Designing a minibinder against bacterial ribosome-binding factor A

The target is bacterial ribosome-binding factor A: MEGKRSEKVADLIRKEISEMFVKTIKDPRIGLVTITRVTVTGDCRSARIHFSVPGSVEERTRSMKGLDSARGYIRRELARRVNLRYTPEITFEFDPSIEYAIHIGEVLQSLQEEKEEKPDEN

The starting binder is: HYMPFTKRDILRIARKVKNEHGPAAAHYYVLFMIMLLLLAEPAEDKEEFVKAFNAVEDKFRRYAERHPEYRKPTDLIVREGLRVINR

A model of the two together, with the target as the first chain:
């Protein structure tokens, strides 16, 4: 099933790109970019790299410009690391509060589950 | 593989960070843990996990150099994380 292959490619890309952003990429324009999710099209020709940064809209914009500037370099490094027949074209997308909030919400929902467990419900 | 943090540990520290430094700092902590868990996924022992932890700490401390409001939150996050790792 095509979804299963694209999921495996997405996971591989997620792993390699996350390591690259922690250990290899030192561009100050990019800042503190945290990879939150990678999605790959069913034909594995395009990959969307979802990211977040702390701070203001201006910091987000600067990070996006840095990522766009470095896109070719990042794709080339990715191709070297993942050893695919061809590497998907990559795009960077800021992870808005909905997708990002879902991941944080999983952690914070556990705090709400602790509140629900209290015997104060009648 | 090696994963010293439990879900309870993560929630406890997130709550402490939120109480001491506010919800934005708790958000910052969640980003730290996402980056750590992704980077440390292949770690097979404590030494490998600590190397990932130090790399993420270095990244976050460089950010805090330019954003002083995160200096104290980073100290708390690192201190509590090392307590988990070294227990």
């Amino acid at each position: 099933m095509e979804g299963k292959r694209s999921e495996k490619v997405a996971d591989l890309i997620r792993k390699e790109i996350s390591e690259m952003f922690v250990k290899t990429i030192k561009d100050p324009r990019i800042g503190l970019v945290t990879i939150t999710r990678v999605t790959v099209t069913g034909d594995c020709r395009s990959a969307r790299i979802h990211f977040s940064v702390p701070g203001s809209v201006e910091e987000r914009t600067r990070s996006m410009k840095g990522l766009d500037s470095a896109r070719g370099y990042i794709r080339r490094e990715l191709a070297r690391r993942v050893n695919l027949r061809y590497t998907p074209e990559i795009t960077f997308e800021f992870d808005p509060s909905i997708e990002y909030a879902i991941h944080i919400g999983e952690v914070l929902q556990s705090l709400q589950e602790e509140k629900e467990e209290k015997p104060d419900e009648n | 593989h090696y994963m010293p943090f439990t879900k309870r540990d993560i929630l406890r520290i997130a709550r402490k960070v939120k109480n001491e430094h506010g919800p934005a700092a708790a958000h910052y902590y969640v980003l730290f843990m996402i980056m750590l868990l992704l980077l440390a996924e292949p770690a097979e022992d404590k030494e490998e996990f600590v190397k990932a932890f130090n790399a993420v700490e270095d990244k976050f401390r460089r950010y805090a150099e330019r954003h002083p409001e995160y200096r104290k939150p980073t100290d708390l996050i690192v201190r509590e994380g090392l307590r988990v790792i070294n227990r």

All structures and changes in binding described here come from computation, not from measurement.

1. If A is mutated to F at position 14, the binder is predicted to bind far better than the starting design. In the binder's first helix, A14 has no steady contact, whereas F14 rests against target I102. The pose also shifts, bringing binder P23 to target E106 and parting binder V30 from target I104, so the gain may owe as much to repositioning as to the new contact. This variant becomes the incumbent, the design on which further mutations are made.

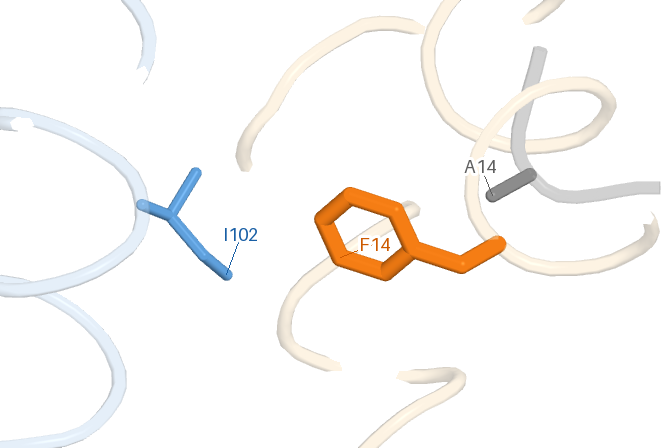
A to F at position 14 beside target I102, with the old side chain gray, the new one orange and the target's residues blue. Dashes in these pictures mark polar contacts in a single prediction; only those that persist from model to model count as bonds in the text.

2. With H to L at position 27, predicted affinity seems about the same as the incumbent's. H27, in the binder's second helix, hydrogen-bonds to target S52 and touches target I98 and E99. Leucine gives up the bond but adds target I102 to those neighbors, plausibly an even trade of polar for hydrophobic contact. The incumbent keeps H27.

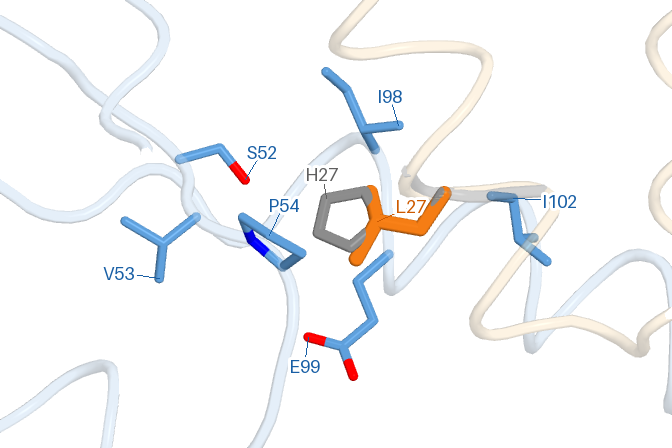
H to L at position 27, with target S52, I98, E99 and I102.

3. There is reason to expect that L to K at position 38 weakens binding. Binder L38 lies against R14, K15 and S18 on a target helix. Lysine loses that packing and brings a positive charge near target R14, which probably repels it. The mutation is dropped.

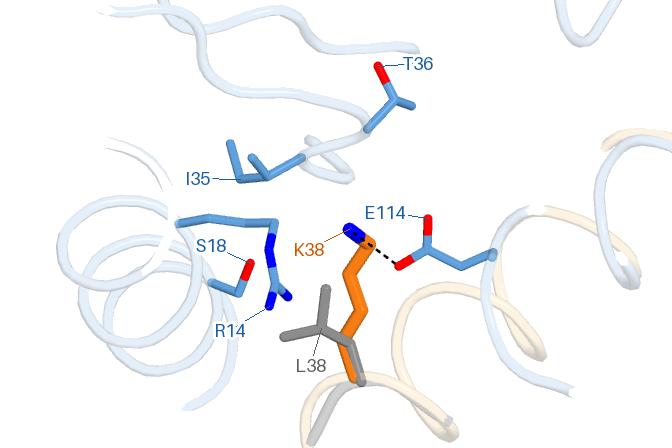
L to K at position 38 near target R14 and S18, with the old binder laid onto the new pose.

4. The variant with A to D at position 26 shows poorer predicted binding. Binder A26 only grazes target I102. Aspartate makes fuller contact there, but its carboxylate comes close to target E106, and binder L38 loses touch with target R14 and S18. Charge repulsion may outweigh the added contact, and A26 stays.

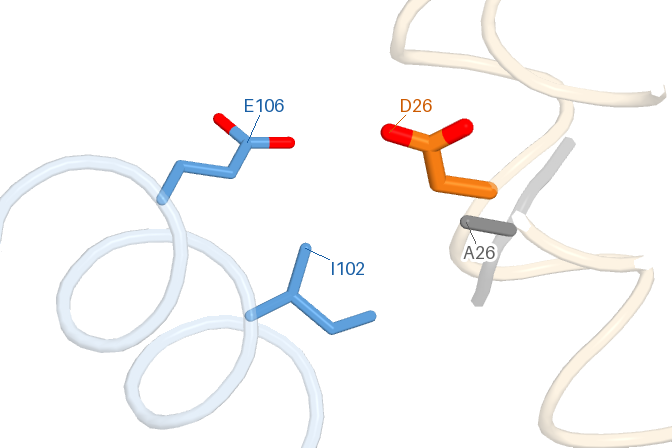
A to D at position 26, with target I102 and E106.

5. If K to F at position 59 and F to V at position 60 are made together, the binder is expected to bind better. In its third helix, K59 hydrogen-bonds to the backbone of target F21 and I25 and touches target L32. F59 instead nestles among target F21, V22 and L32, a hydrophobic patch that should suit a ring. Binder position 60 touches target L32 before and after. Neither mutation can be credited alone, and both enter the incumbent.

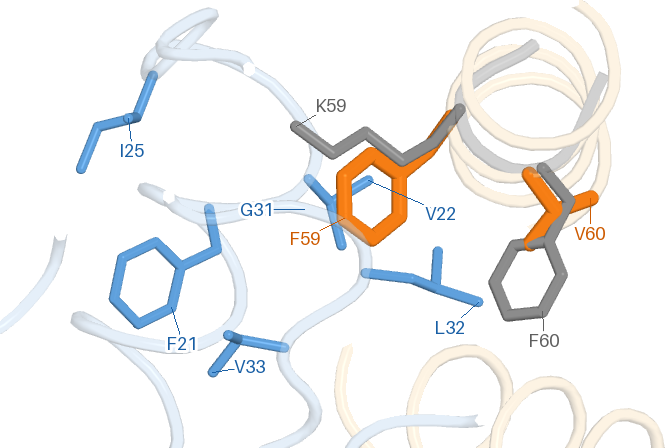
K to F at position 59 and F to V at position 60, with target F21, V22, I25 and L32.

6. With I to N at position 34 and F to R at position 59, computed affinity appears far lower than the incumbent's. Binder N34 keeps isoleucine's contact with target T34 and adds a hydrogen bond to the backbone of target I35. Binder R59 still touches target V22 and L32, but swaps ring packing against target F21 for bonds to the backbone of F21 and G31. These bonds may not repay the cost of taking polar groups out of water. Neither mutation is kept.

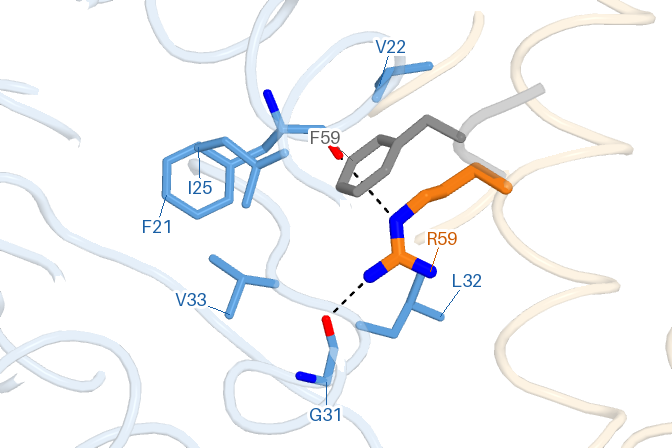
F to R at position 59, with target F21, V22, G31 and L32.

7. K to H at position 18 with R to E at position 62 can be expected to make binding much weaker. Binder K18 forms a salt bridge with target E106 and a hydrogen bond with target Q109; histidine reaches only E106, with a hydrogen bond in place of the bridge. Binder E62 turns arginine's like-charge encounter with target K26 into a salt bridge, but loses a bond to the backbone of target V22. The losses apparently dominate, and the incumbent stands.

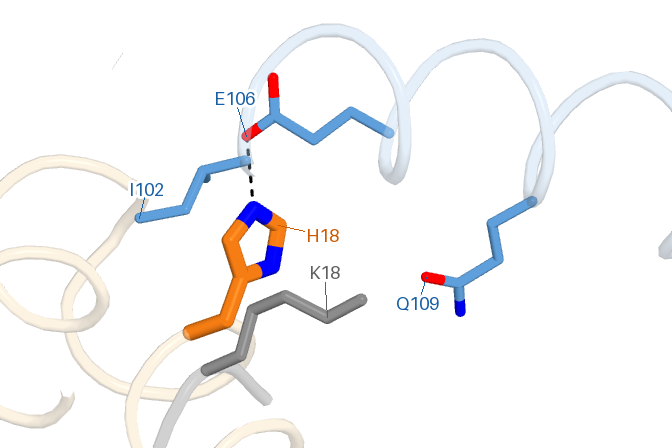
K to H at position 18, with target I102, E106 and Q109.

8. The variant with F to W at position 14 shows far poorer modelled binding. Tryptophan keeps the contact with target I102 and extends to target E106, while binder H27 parts from target E99 and binder Y70 from target P54. The larger ring may push the binder out of its fit, though contacts are also gained elsewhere. F14 remains.

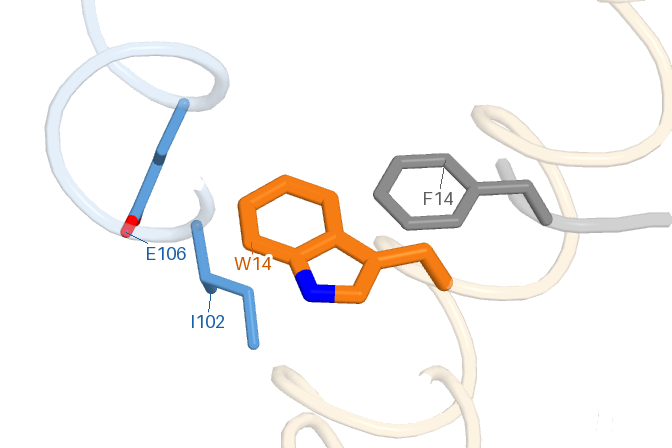
F to W at position 14, with target I102 and E106.

9. If P to M at position 23 is combined with I to N at position 34, the binder is predicted to bind far worse. Binder P23 brushes target I102, and methionine finds no lasting partner. Binder N34 still touches target T34, this time without a backbone bond. Its presence in trial 6 as well casts suspicion on asparagine, although neither trial isolates it. Both mutations are discarded.

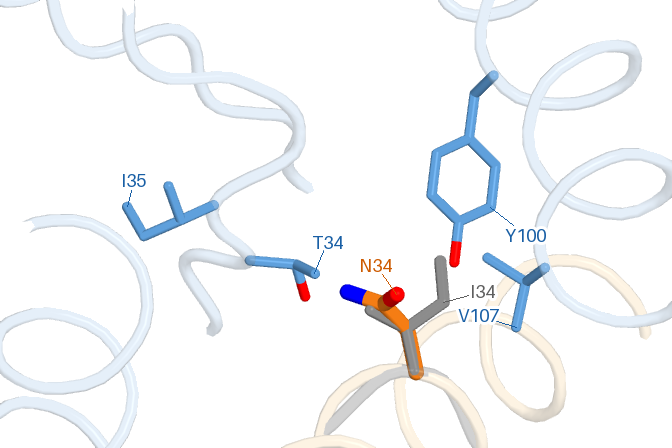
I to N at position 34 near target T34 and I35, with the old binder laid onto the new pose.

10. With P to F at position 23 and L to A at position 39, predicted affinity looks far lower than the incumbent's. Beforehand, binder P23 skims target I102 and binder L39 leans on target S18 and V22. The variant cannot be placed reliably on the target, so its contacts are unknown. Losing leucine's packing or proline's rigid backbone could each matter. The incumbent is unchanged.

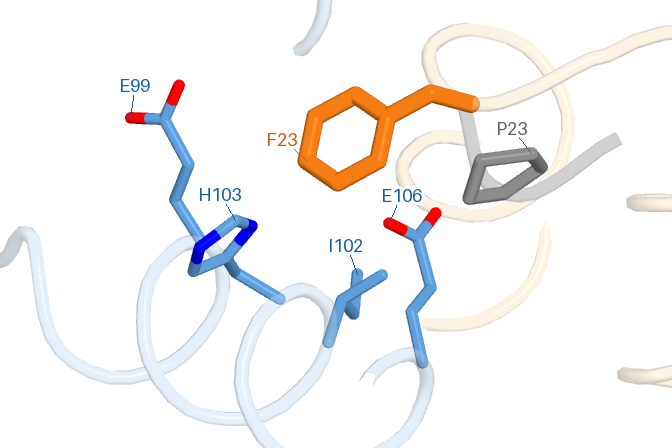
P to F at position 23, with target E99, I102, H103 and E106.

11. There is reason to expect weaker binding from R to H at position 62. Although binder R62 sits near the positive charge of target K26, it also lies along that residue and hydrogen-bonds to the backbone of target V22. The shorter histidine holds no steady contact, suggesting that arginine's reach is worth the repulsion. R62 is retained.

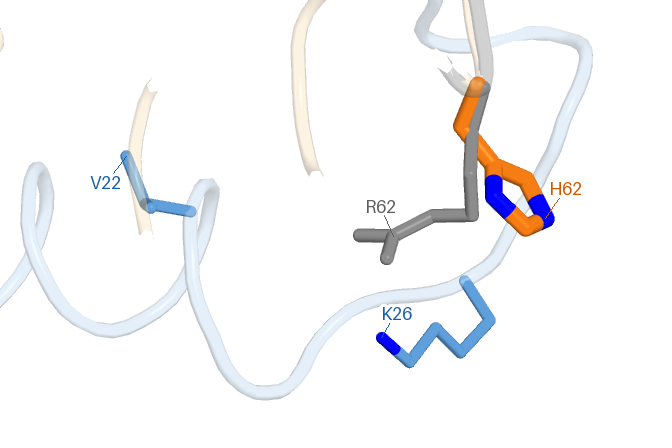
R to H at position 62, with target V22 and K26.

12. The variant with H to Q at position 27 and L to Y at position 31 shows much poorer computed binding. Binder Q27 keeps target I102 but loses histidine's contacts with target I98 and E99 and its bond to target S52. Binder Y31 takes over that bond, keeps leucine's contacts with target T34, S52, V53 and P54, and adds target I98. Tyrosine may be too bulky here, but either mutation could be responsible, and neither is carried forward.

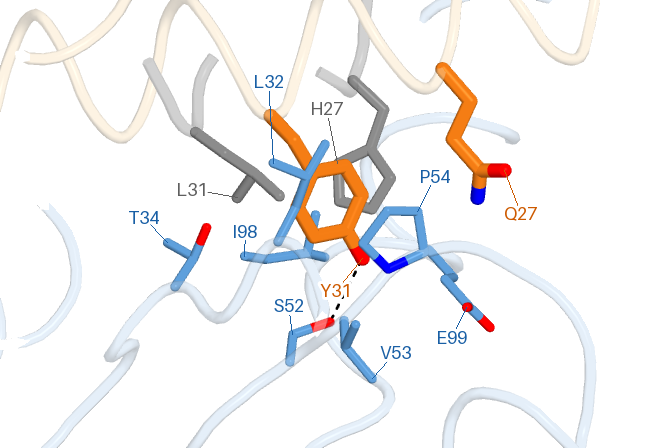
H to Q at position 27 and L to Y at position 31, with target T34, S52, P54, I98 and E99.

13. If Y is mutated to T at position 63, the binder is expected to bind worse. Binder Y63 spans target G31, L32, P54 and E59, while threonine reaches only G31. A large ring probably serves to bridge these two target loops. Binder R66 also ends up near the like charge of target R62. Y63 stays.

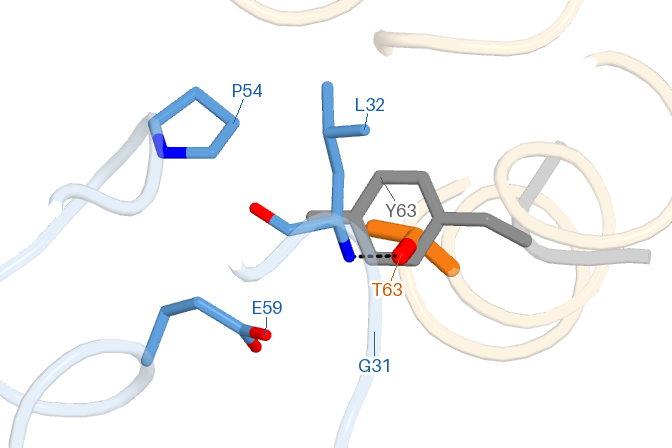
Y to T at position 63, with target G31, L32, P54 and E59.

14. With L to M at position 31, modelled affinity seems far below the incumbent's. Methionine keeps leucine's contacts with target T34, V53 and P54 and exchanges target S52 for L32, while binder Y28 loses target P54. Such modest changes do not explain so large a drop, though branched leucine may fit more snugly than a flexible chain. The incumbent keeps L31.

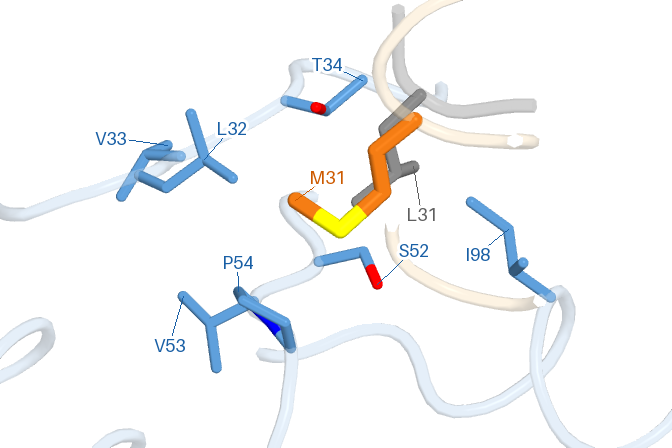
L to M at position 31, with target L32, T34, S52, V53 and P54.

15. M to D at position 35 can be expected to make binding much stronger. Like methionine, binder D35 touches target V22 and T34, but it also hydrogen-bonds to T34. Elsewhere, binder Y70 gains a bond to the backbone of target G55. A short side chain with a well-placed acceptor may anchor the second helix to the target strand. This variant becomes the incumbent.

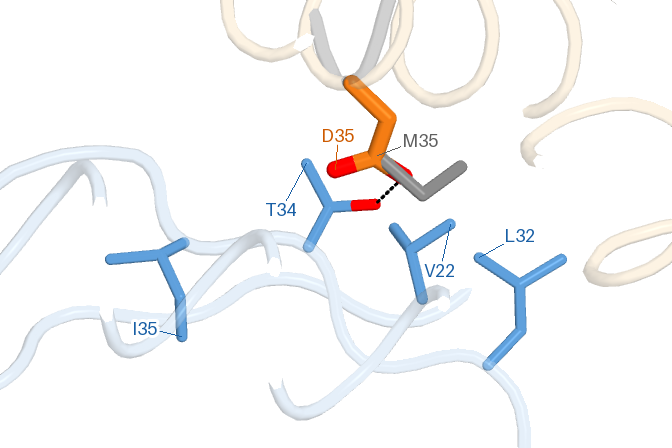
M to D at position 35, with target V22, L32, T34 and I35.

16. The variant with F to L at position 14 shows essentially unchanged predicted binding. Leucine lacks the ring's steady contact with target I102, and binder Y70 loses its bond to target G55. Both contacts therefore look dispensable, which suggests that a medium-to-large hydrophobic residue at binder position 14 helps mainly by shaping the binder or its pose. F14 is kept.

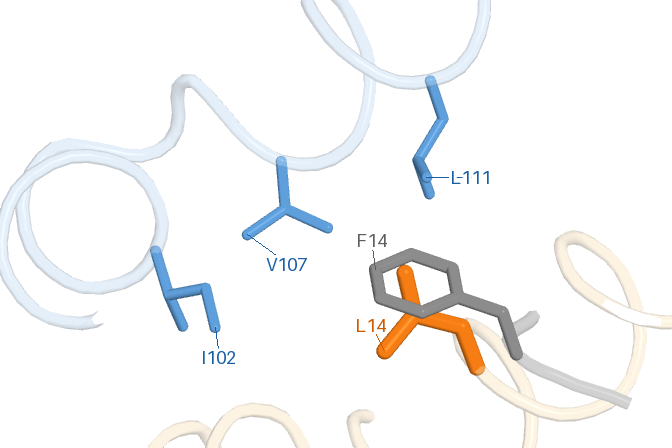
F to L at position 14, with target I102, V107 and L111.

17. If H to V at position 27 is made along with Y to A at position 70, the binder is predicted to bind far worse. In the incumbent, H27 bonds to target S52 and meets target I98, E99 and I102, while Y70 rests on target P54 and bonds to the backbone of target G55. The smaller replacements cannot make those side-chain bonds, but the variant has no trustworthy pose to show what happens. Both mutations are set aside.

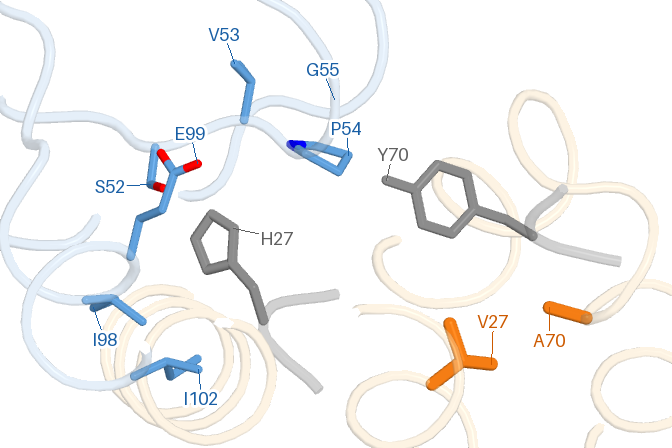
H to V at position 27 and Y to A at position 70 near target S52, P54, G55 and I98, with the variant laid onto the earlier design's pose.

18. With I to Y at position 34, computed affinity appears much lower than the incumbent's. Binder I34 touches target T34; tyrosine adds target T36 and I98, while binder H27 loses target E99. The contacts alone do not account for the fall, although crowding by the ring is possible. I34 remains.

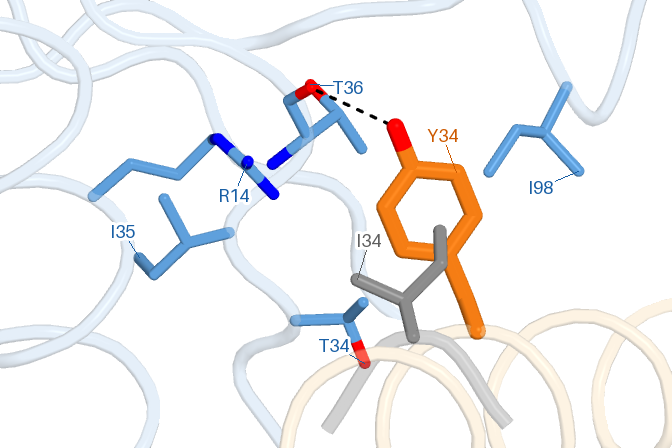
I to Y at position 34, with target T34, T36 and I98.

The best design overall is the incumbent from trial 15, predicted to bind far better than the start. It carries A to F at position 14, M to D at position 35, K to F at position 59 and F to V at position 60.

Its sequence is: HYMPFTKRDILRIFRKVKNEHGPAAAHYYVLFMIDLLLLAEPAEDKEEFVKAFNAVEDFVRRYAERHPEYRKPTDLIVREGLRVINR

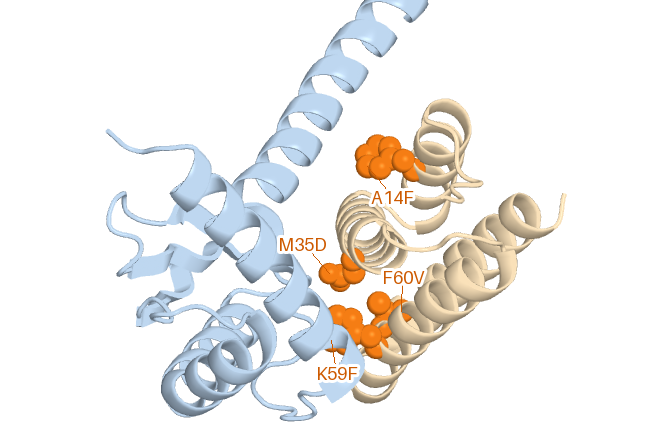
The whole final complex, with the target pale blue, the binder pale orange and the side chains that differ from the start as orange spheres.

The predictions favor a binder whose second helix fits closely against target T34 and the stretch from S52 to P54. That means leucine at binder position 31, isoleucine at 34 and a hydrogen-bonding aspartate at 35, with leucines at 38 and 39 facing the target helix that bears R14 and V22. Binder position 27 accepts histidine or leucine. Toward target I102 and E106, the predictions favor phenylalanine or leucine at binder position 14, and probably a salt-bridging lysine at 18. In the third helix, they favor F59, tested together with V60, against target F21, V22 and L32, along with a long arginine at binder position 62 and a broad tyrosine at 63.

The predictions disfavor a positive charge at binder position 38, near target R14, and a negative one at binder position 26, near target E106. In the binder they also disfavor alanine or tryptophan at 14, methionine at 31, tyrosine and probably asparagine at 34, and the shorter side chains tried at 62 and 63. Extra contacts or hydrogen bonds do not by themselves improve predicted binding; they seem to help only when the side chain also suits the size and polarity of its site.